The surface this nanobody covers is built from two short helical stretches, parts of neighbouring strands and the loops between them, and it mixes acidic, small polar and hydrophobic side chains. It belongs to a bacterial VOC domain-containing protein, our target.

The target's sequence: MKIEHIALWTKDIERLKGFYIKYFDATANLKYENKTKRFESYFLSFDSGCRLEIMQKSSIPDNKNDSIEEYIGLIHFAISVGEKGAVDSLTELLRSDGYTIISEPRTTGDGYYESVVLDPDENRIEITI

The starting nanobody: QLQLVESGGGLVQPGGSLRLSCEASGFTYILRMIYWYRQAPGKQRELVAFILLGGLTVYADSVKGRFTISRDNAKNTVYLQMNSLRPEDTAIYYCAKRNGDSRSGDKYWGKGTPVTVSS

This is the structural model for those sequences.
């Protein structure tokens, strides 16, 4: 068994798609639309691993999560960028483009090198080697 | 399987230019993020630049403004245009692709192409 995908609600599906394509090397399938339900989705694929499903529906309320405080449940997902210099450079590019850096690049206690950023819907992305 | 083949290296005078090529073959997926690395004699391999599928480029500070990475997705080829070359740019240059299914972050490496900048 493997995780086939993880799903996110978004307020602006085209903005979120553009973000993952631009900074994280994603490709999108054809948009799914259900006009009766006012529902749209994409599946975003990466070089490997599970897909990311992004979804928009007009009835979904705003995010009530705290982008700073941590709670029991899903906290982040990680995207590997392959090496330390890529973690540093992508983090700095996202910062210069106005995105929030929650955690600066550092070596963790278990020997990984990573930073944490927020996507446009304030989901935590761990950028790792 | 996946092969990366570098070419375009050689001997050049300081201030000169070279264009390196990295041709990818033997894969069935979209060629995505590609790196250029270099390794000078007696030094560790270091990142030079990388390019994403959509054309986003990133450079090491030591090469900004002098090197330009680009890609031709129709040819599965990534280029490194090296201008204003300096003796400290002397190295073997490698292109690489991350092995996306590797837990260790292993890469597929080319054989390398040597670049010598010498007066």
């Amino acid at each position: 068994m493997k995780i086939e995908h993880i799903a996110l609600w978004t307020k602006d599906i085209e903005r979120l798609k553009g973000f993952y394509i631009k900074y994280f090397d994603a490709t999108a399938n054809l948009k799914y639309e259900n006009k009766t339900k006012r529902f749209e989705s994409y599946f975003l694929s990466f070089d490997s691993g599970c897909r990311l499903e992004i979804m928009q529906k007009s009835s979904i309320p705003d995010n009530k999560n705290d982008s700073i405080e941590e709670y029991i449940g899903l906290i982040h997902f990680a995207i590997s960028v392959g090496e330390k210099g890529a973690v540093d450079s992508l983090t700095e590019l996202l910062r210069s483009d106005g995105y929030t850096i929650i955690s600066e690049p550092r070596t963790t206690g278990d020997g990984y090198y990573e930073s944490v950023v927020l996507d446009p819907d304030e989901n935590r992305i761990e950028i790792t080697i | 399987q996946l092969q990366l083949v570098e070419s375009g290296g050689g001997l050049v005078q300081p201030g000169g230019s070279l264009r390196l090529s990295c041709e990818a073959s033997g894969f069935t997926y979209i060629l995505r993020m590609i790196y250029w690395y270099r390794q000078a004699p007696g030094k560790q391999r270091e990142l030079v630049a990388f390019i994403l599928l959509g054309g986003l480029t990133v450079y090491a500070d030591s090469v900004k403004g002098r090197f330009t990475i680009s890609r031709d997705n129709a040819k599965n080829t990534v280029y490194l245009q090296m201008n204003s070359l300096r003796p400290e740019d002397t190295a073997i240059y490698y292109c690489a692709k991350r092995n996306g299914d590797s837990r260790s972050g292993d890469k597929y490496w080319g054989k390398g192409t040597p670049v010598t900048v010498s007066s």

Residues are numbered sequentially along each chain, not by an antibody scheme. All structures and binding effects here come from computation, not measurement. Each design is made from and compared with the current lead, initially the starting nanobody.

What happens with R32N, in the binder's CDR1? Predicted affinity falls sharply. The arginine lies against the target's D25, F46 and D47, and hydrogen-bonds to T27 and the D25 backbone. With asparagine, the binder can no longer be placed reliably. Asparagine can form hydrogen bonds too, but it is probably too short to cover this patch.

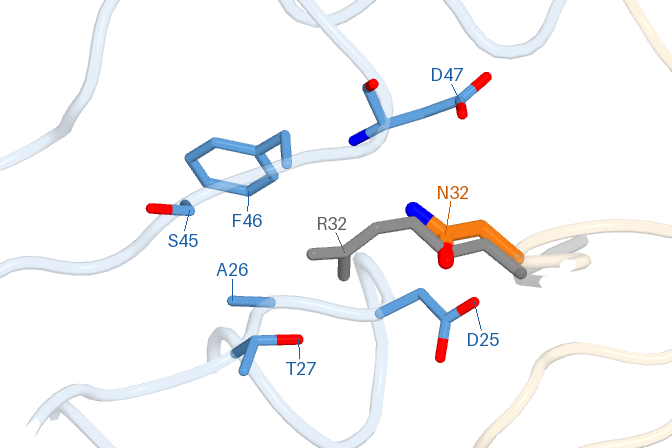
R32N near target D25, T27, F46 and D47, with the old side chain gray, the new one orange and target residues blue. In every panel, a dashed line is a polar contact in that particular model; only those that persist from model to model count as bonds in the text.

How about L53K, in CDR2? This is predicted to be very damaging. The leucine hydrogen-bonds through its backbone to target D25. Lysine has the same backbone and might seem a natural partner for an aspartate, yet no convincing complex emerges. The known contact does not explain the loss.

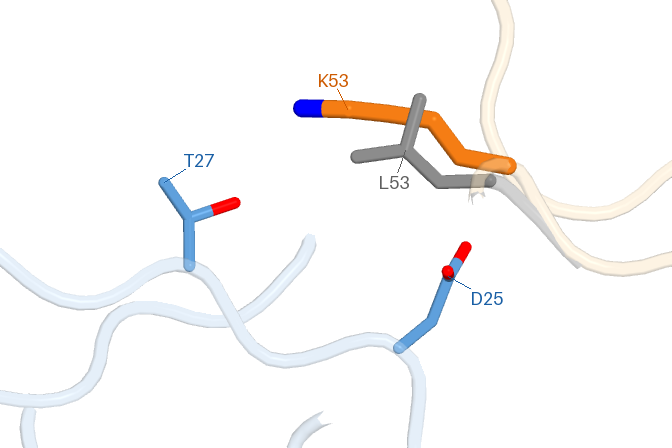
L53K beside the target's D25 and T27.

Does one extra carbon matter, as in V58L in CDR2? It does: predicted affinity rises. Both valine and leucine rest on S89, in a target helix. The partner is unchanged, so the likely explanation is that the longer side chain fits the helix surface more closely. This design becomes the current lead.

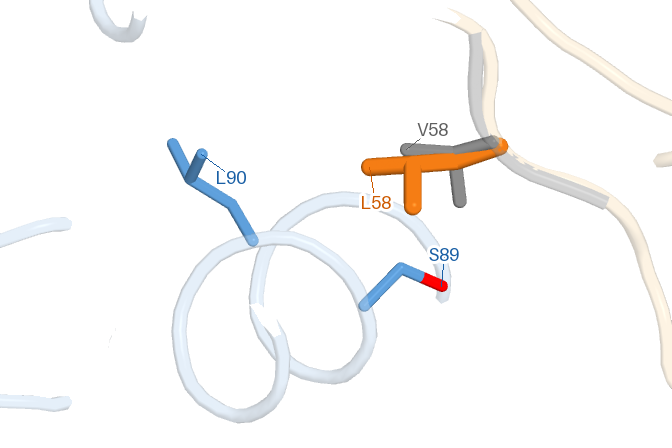
V58L with target residues S89 and L90.

What if we combine Y35E in CDR1 with K97R in CDR3? The modelled interaction gets much weaker. In the current lead, the tyrosine hydrogen-bonds to the backbone of target V81, and the lysine forms a salt bridge with target D47. The double mutant has no dependable binding position. Glutamate may be unwelcome near the target's acidic residues, or arginine may fit poorly despite keeping the charge, but we cannot separate the effects.

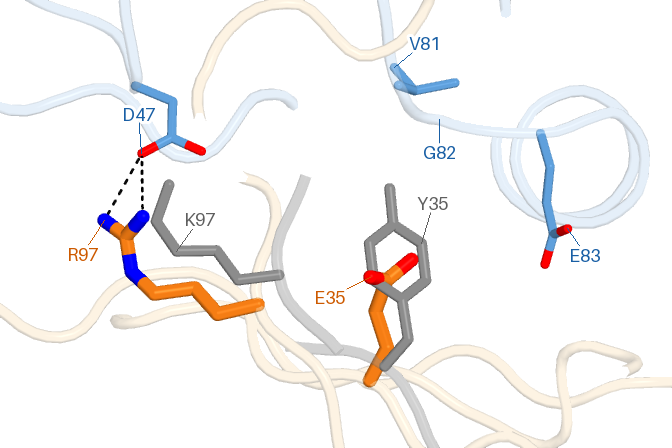
Y35E and K97R with the target's D47, V81, G82 and E83.

How does an aromatic ring fare in CDR2, with L56F? It is expected to reduce affinity greatly. The leucine nestles against the target's Y23 and L93, bridging the helical stretches, whereas the phenylalanine design cannot be docked with confidence. Both side chains are hydrophobic, which suggests that the difficulty is the size and shape of the rigid ring.

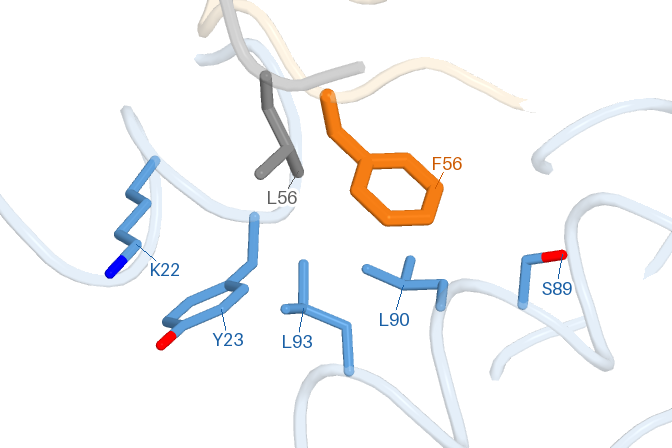
L56F among target residues including Y23, L90 and L93.

And if CDR2 gives up a ring, through F50M? Predicted affinity drops steeply. Phenylalanine covers A86 and S89 on the target's helix, while methionine keeps only the contact with A86. A broad, flat ring probably covers these small residues better than a thin, flexible chain can.

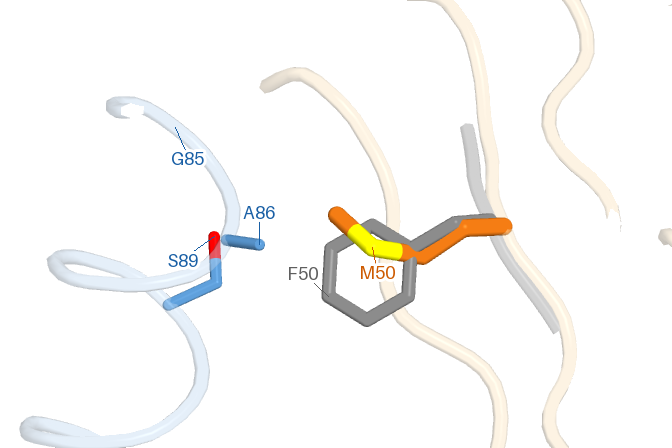
F50M next to the target's G85, A86 and S89.

What does G100S do in CDR3? It is predicted to be tolerated, with little change either way. The glycine makes a backbone hydrogen bond to target S48. Serine preserves it and also leans on the target's D47 and S48. Added contact evidently need not bring a net gain, and the current lead keeps its glycine.

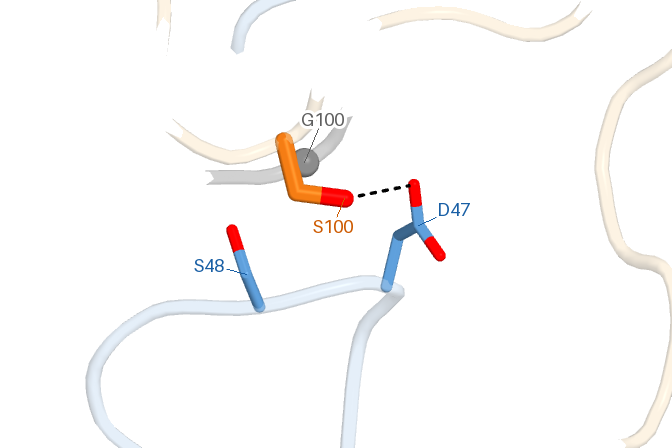
G100S alongside target D47 and S48.

What would you expect from R32Y in CDR1? The modelled interaction is about as strong as before. Tyrosine retains the packing against the target's D25, F46 and D47, and it both touches and hydrogen-bonds to T27. Arginine's bonds to the target backbone at D25 and S45 disappear, as does the contact of binder R98 with target G82. Positive charge therefore seems dispensable, given a large side chain with a polar tip. With no gain, the mutation is not carried forward.

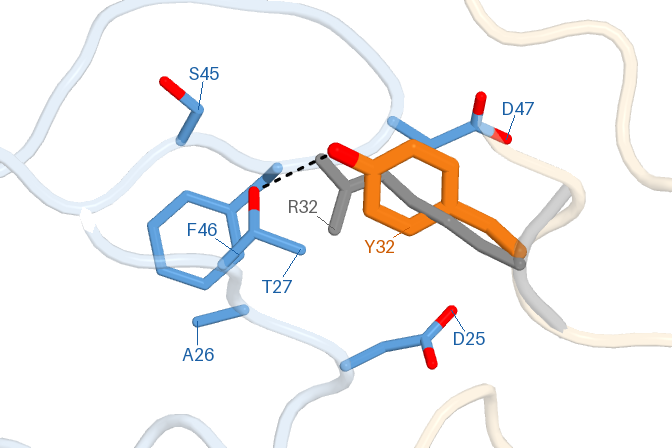
R32Y with the target's D25, T27, S45, F46 and D47.

What if the same side chain is removed altogether, by R32G? That is expected to hurt badly. Glycine has nothing to replace arginine's packing across the target's D25, F46 and D47 or its hydrogen bonds, and the binder's placement becomes uncertain. Taken with asparagine and tyrosine, this suggests that the position needs bulk and reach.

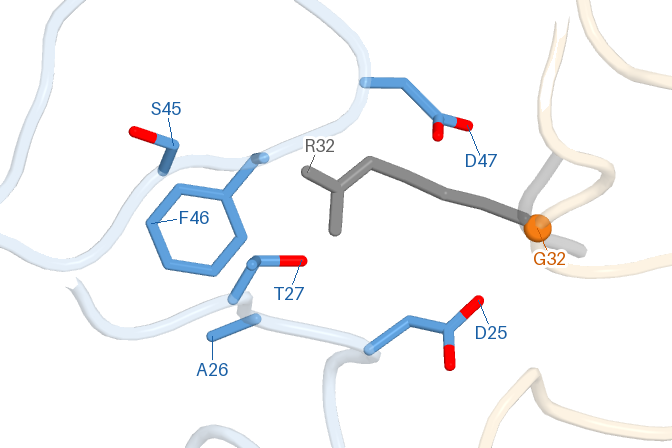
R32G facing target residues D25 to T27 and S45 to D47.

How does CDR3 respond to proline, in G100P? The modelled interaction gets stronger. Proline keeps glycine's backbone hydrogen bond to target S48 and settles against D47 and S48. Serine makes the same contacts without benefit, so the gain may come from proline's ring, which restricts the backbone and could hold the loop in a shape suited to binding. The current lead now carries V58L and G100P.

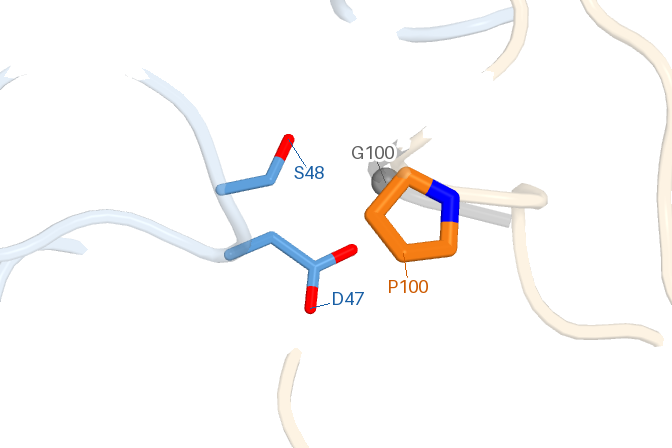
G100P beside D47 and S48 of the target.

What about another CDR3 glycine, with G105T? Predicted affinity holds roughly steady. Glycine only grazes target G82, while threonine makes fuller contact with it. That extra packing apparently adds little, or is offset by a cost to the loop, and the mutation is left behind.

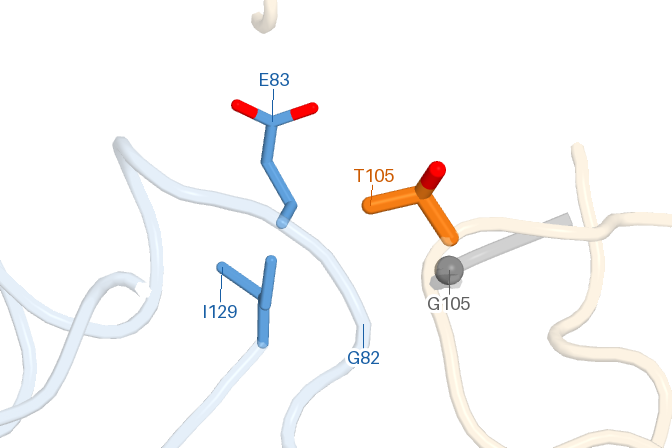
G105T with the target's G82, E83 and I129.

What comes of pairing T57A in CDR2 with R103S in CDR3? The pair is predicted to be advantageous. Binder position 57 has no lasting contact with the target as either threonine or alanine. The arginine only brushes the target's Y112 and I129, and serine has no consistent partner there. These contacts do not explain the gain, and neither mutation can be credited alone. Both join the current lead.

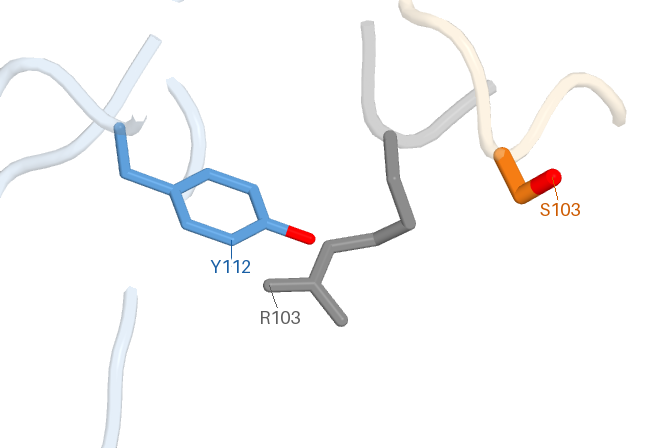
R103S shown with target Y112.

Suppose we make L56F in CDR2 together with P100L in CDR3: what follows? Predicted affinity falls a long way. Phenylalanine keeps the contact with target L93 but loses Y23. Leucine at binder position 100 touches target D47 and S48 but lacks proline's backbone hydrogen bond to S48. Elsewhere, binder L52 loses target Y23, and binder L58 loses target L90 and L93, although binder R32 gains a hydrogen bond to the backbone of target F46. Since L56F alone was very damaging in an earlier design, it may be enough to explain this, and the share of P100L is unknown.

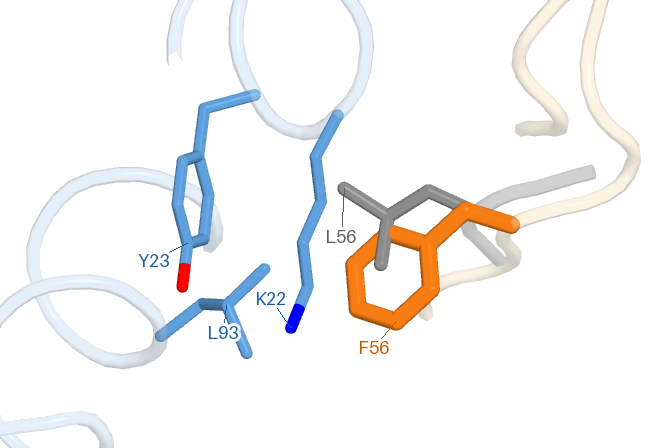
L56F near the target's K22, Y23 and L93.

What happens when CDR2 takes the neighbouring mutations L52G and L53K? Together they are expected to reduce affinity severely. Binder L52 normally lies against the target's Y23 and D25, while the backbone of binder L53 bonds to that same aspartate. After the change, no trustworthy bound arrangement is found. Glycine removes a packing side chain and may loosen the loop, but L53K caused a large predicted loss by itself, so we cannot judge L52G separately.

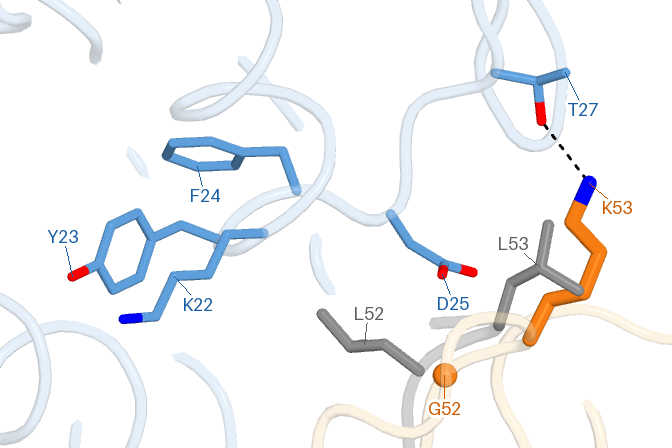
L52G and L53K with target residues including Y23, D25 and T27.

Does it matter if a CDR1 side chain turns polar, as in I30Q? The mutation is predicted to be tolerated, with no clear gain. Isoleucine and glutamine each make only glancing contact with target T27, so this position probably contributes little to the interface. The current lead is unchanged.

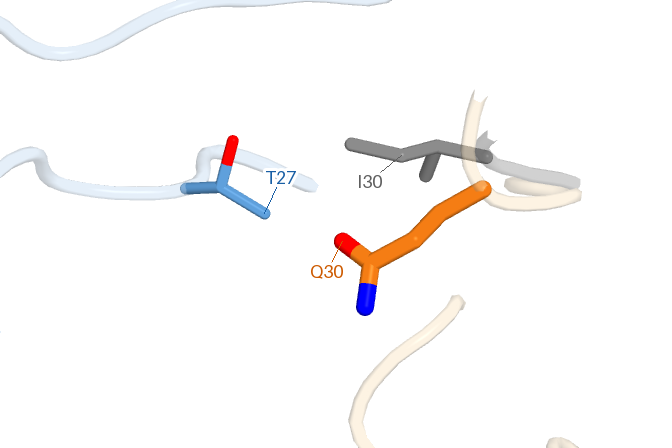
I30Q next to the target's T27.

How does R32Y behave now that the current lead also has G100P, T57A and R103S? Predicted affinity again stays about level. Tyrosine covers the target's D25, T27, F46 and D47 and keeps the hydrogen bond to T27, giving up the one to the D25 backbone. The two residues appear interchangeable in both backgrounds, and arginine stays.

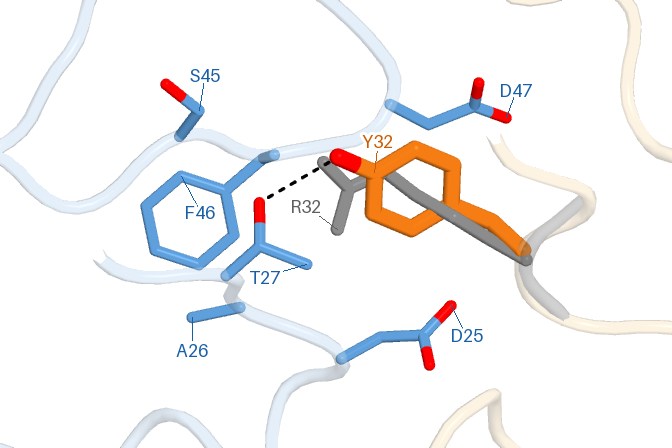
R32Y amid target D25, T27, F46 and D47.

What does a charge reversal in CDR3, R98D, bring? The modelled interaction gets weaker. Arginine hydrogen-bonds to target S80, whereas aspartate merely skims the target's D47, V81 and G82. Packing against target E83 also passes from binder Y37 to binder Y35. The shorter side chain probably cannot reach the serine, and its negative charge may be disfavored near the target's acids. The mutation is not kept.

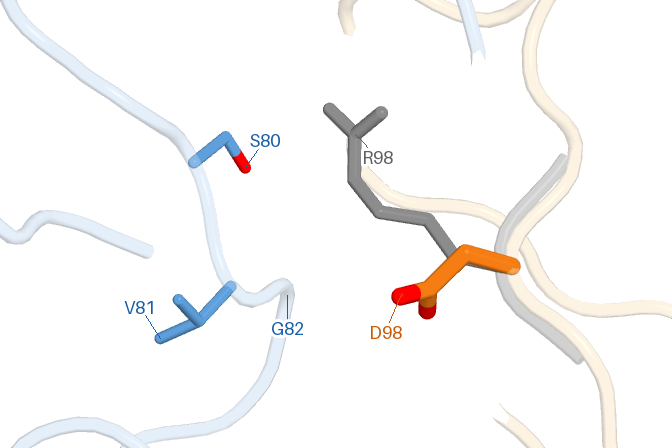
R98D with the target's S80, V81 and G82.

The best design overall carries T57A, V58L, G100P and R103S. Its predicted affinity is far above that of the start, and its interface is modelled with confidence.

Its sequence: QLQLVESGGGLVQPGGSLRLSCEASGFTYILRMIYWYRQAPGKQRELVAFILLGGLALYADSVKGRFTISRDNAKNTVYLQMNSLRPEDTAIYYCAKRNPDSSSGDKYWGKGTPVTVSS

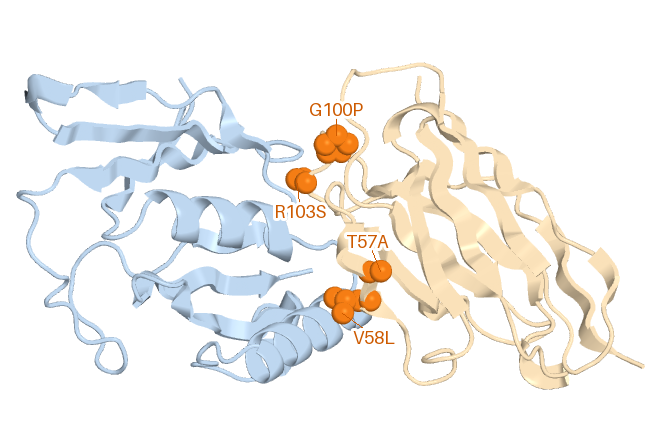
The whole final complex, with the target pale blue, the binder pale orange and the side chains changed by T57A, V58L, G100P and R103S as orange spheres.

So what does this target want from a binder? Along its helices, the predictions favor hydrophobic side chains of particular shapes: phenylalanine at binder position 50 over target A86, leucine at 56 against target Y23 and L93, and leucine at 58 across target S89, L90 and L93. Binder L52 and the framework's L47 and Y37 extend the packing, though none is tested alone.

Around the acidic loops, the predictions favor a large, hydrogen-bonding residue at binder position 32, either arginine or tyrosine, along with arginine at 98 to reach target S80 and proline at 100 beside target D47 and S48. They also favor keeping binder L53, whose backbone, like that of binder M33, bonds to target D25. Binder Y35 and K97, which engage the target's V81 backbone and D47 respectively, are supported only as a pair, as are the binder's A57 and S103, which have no steady target contact.

The binder changes to avoid, on these predictions, are a small residue at 32, methionine at 50, lysine at 53, phenylalanine at 56, aspartate at 98, and Y35E combined with K97R.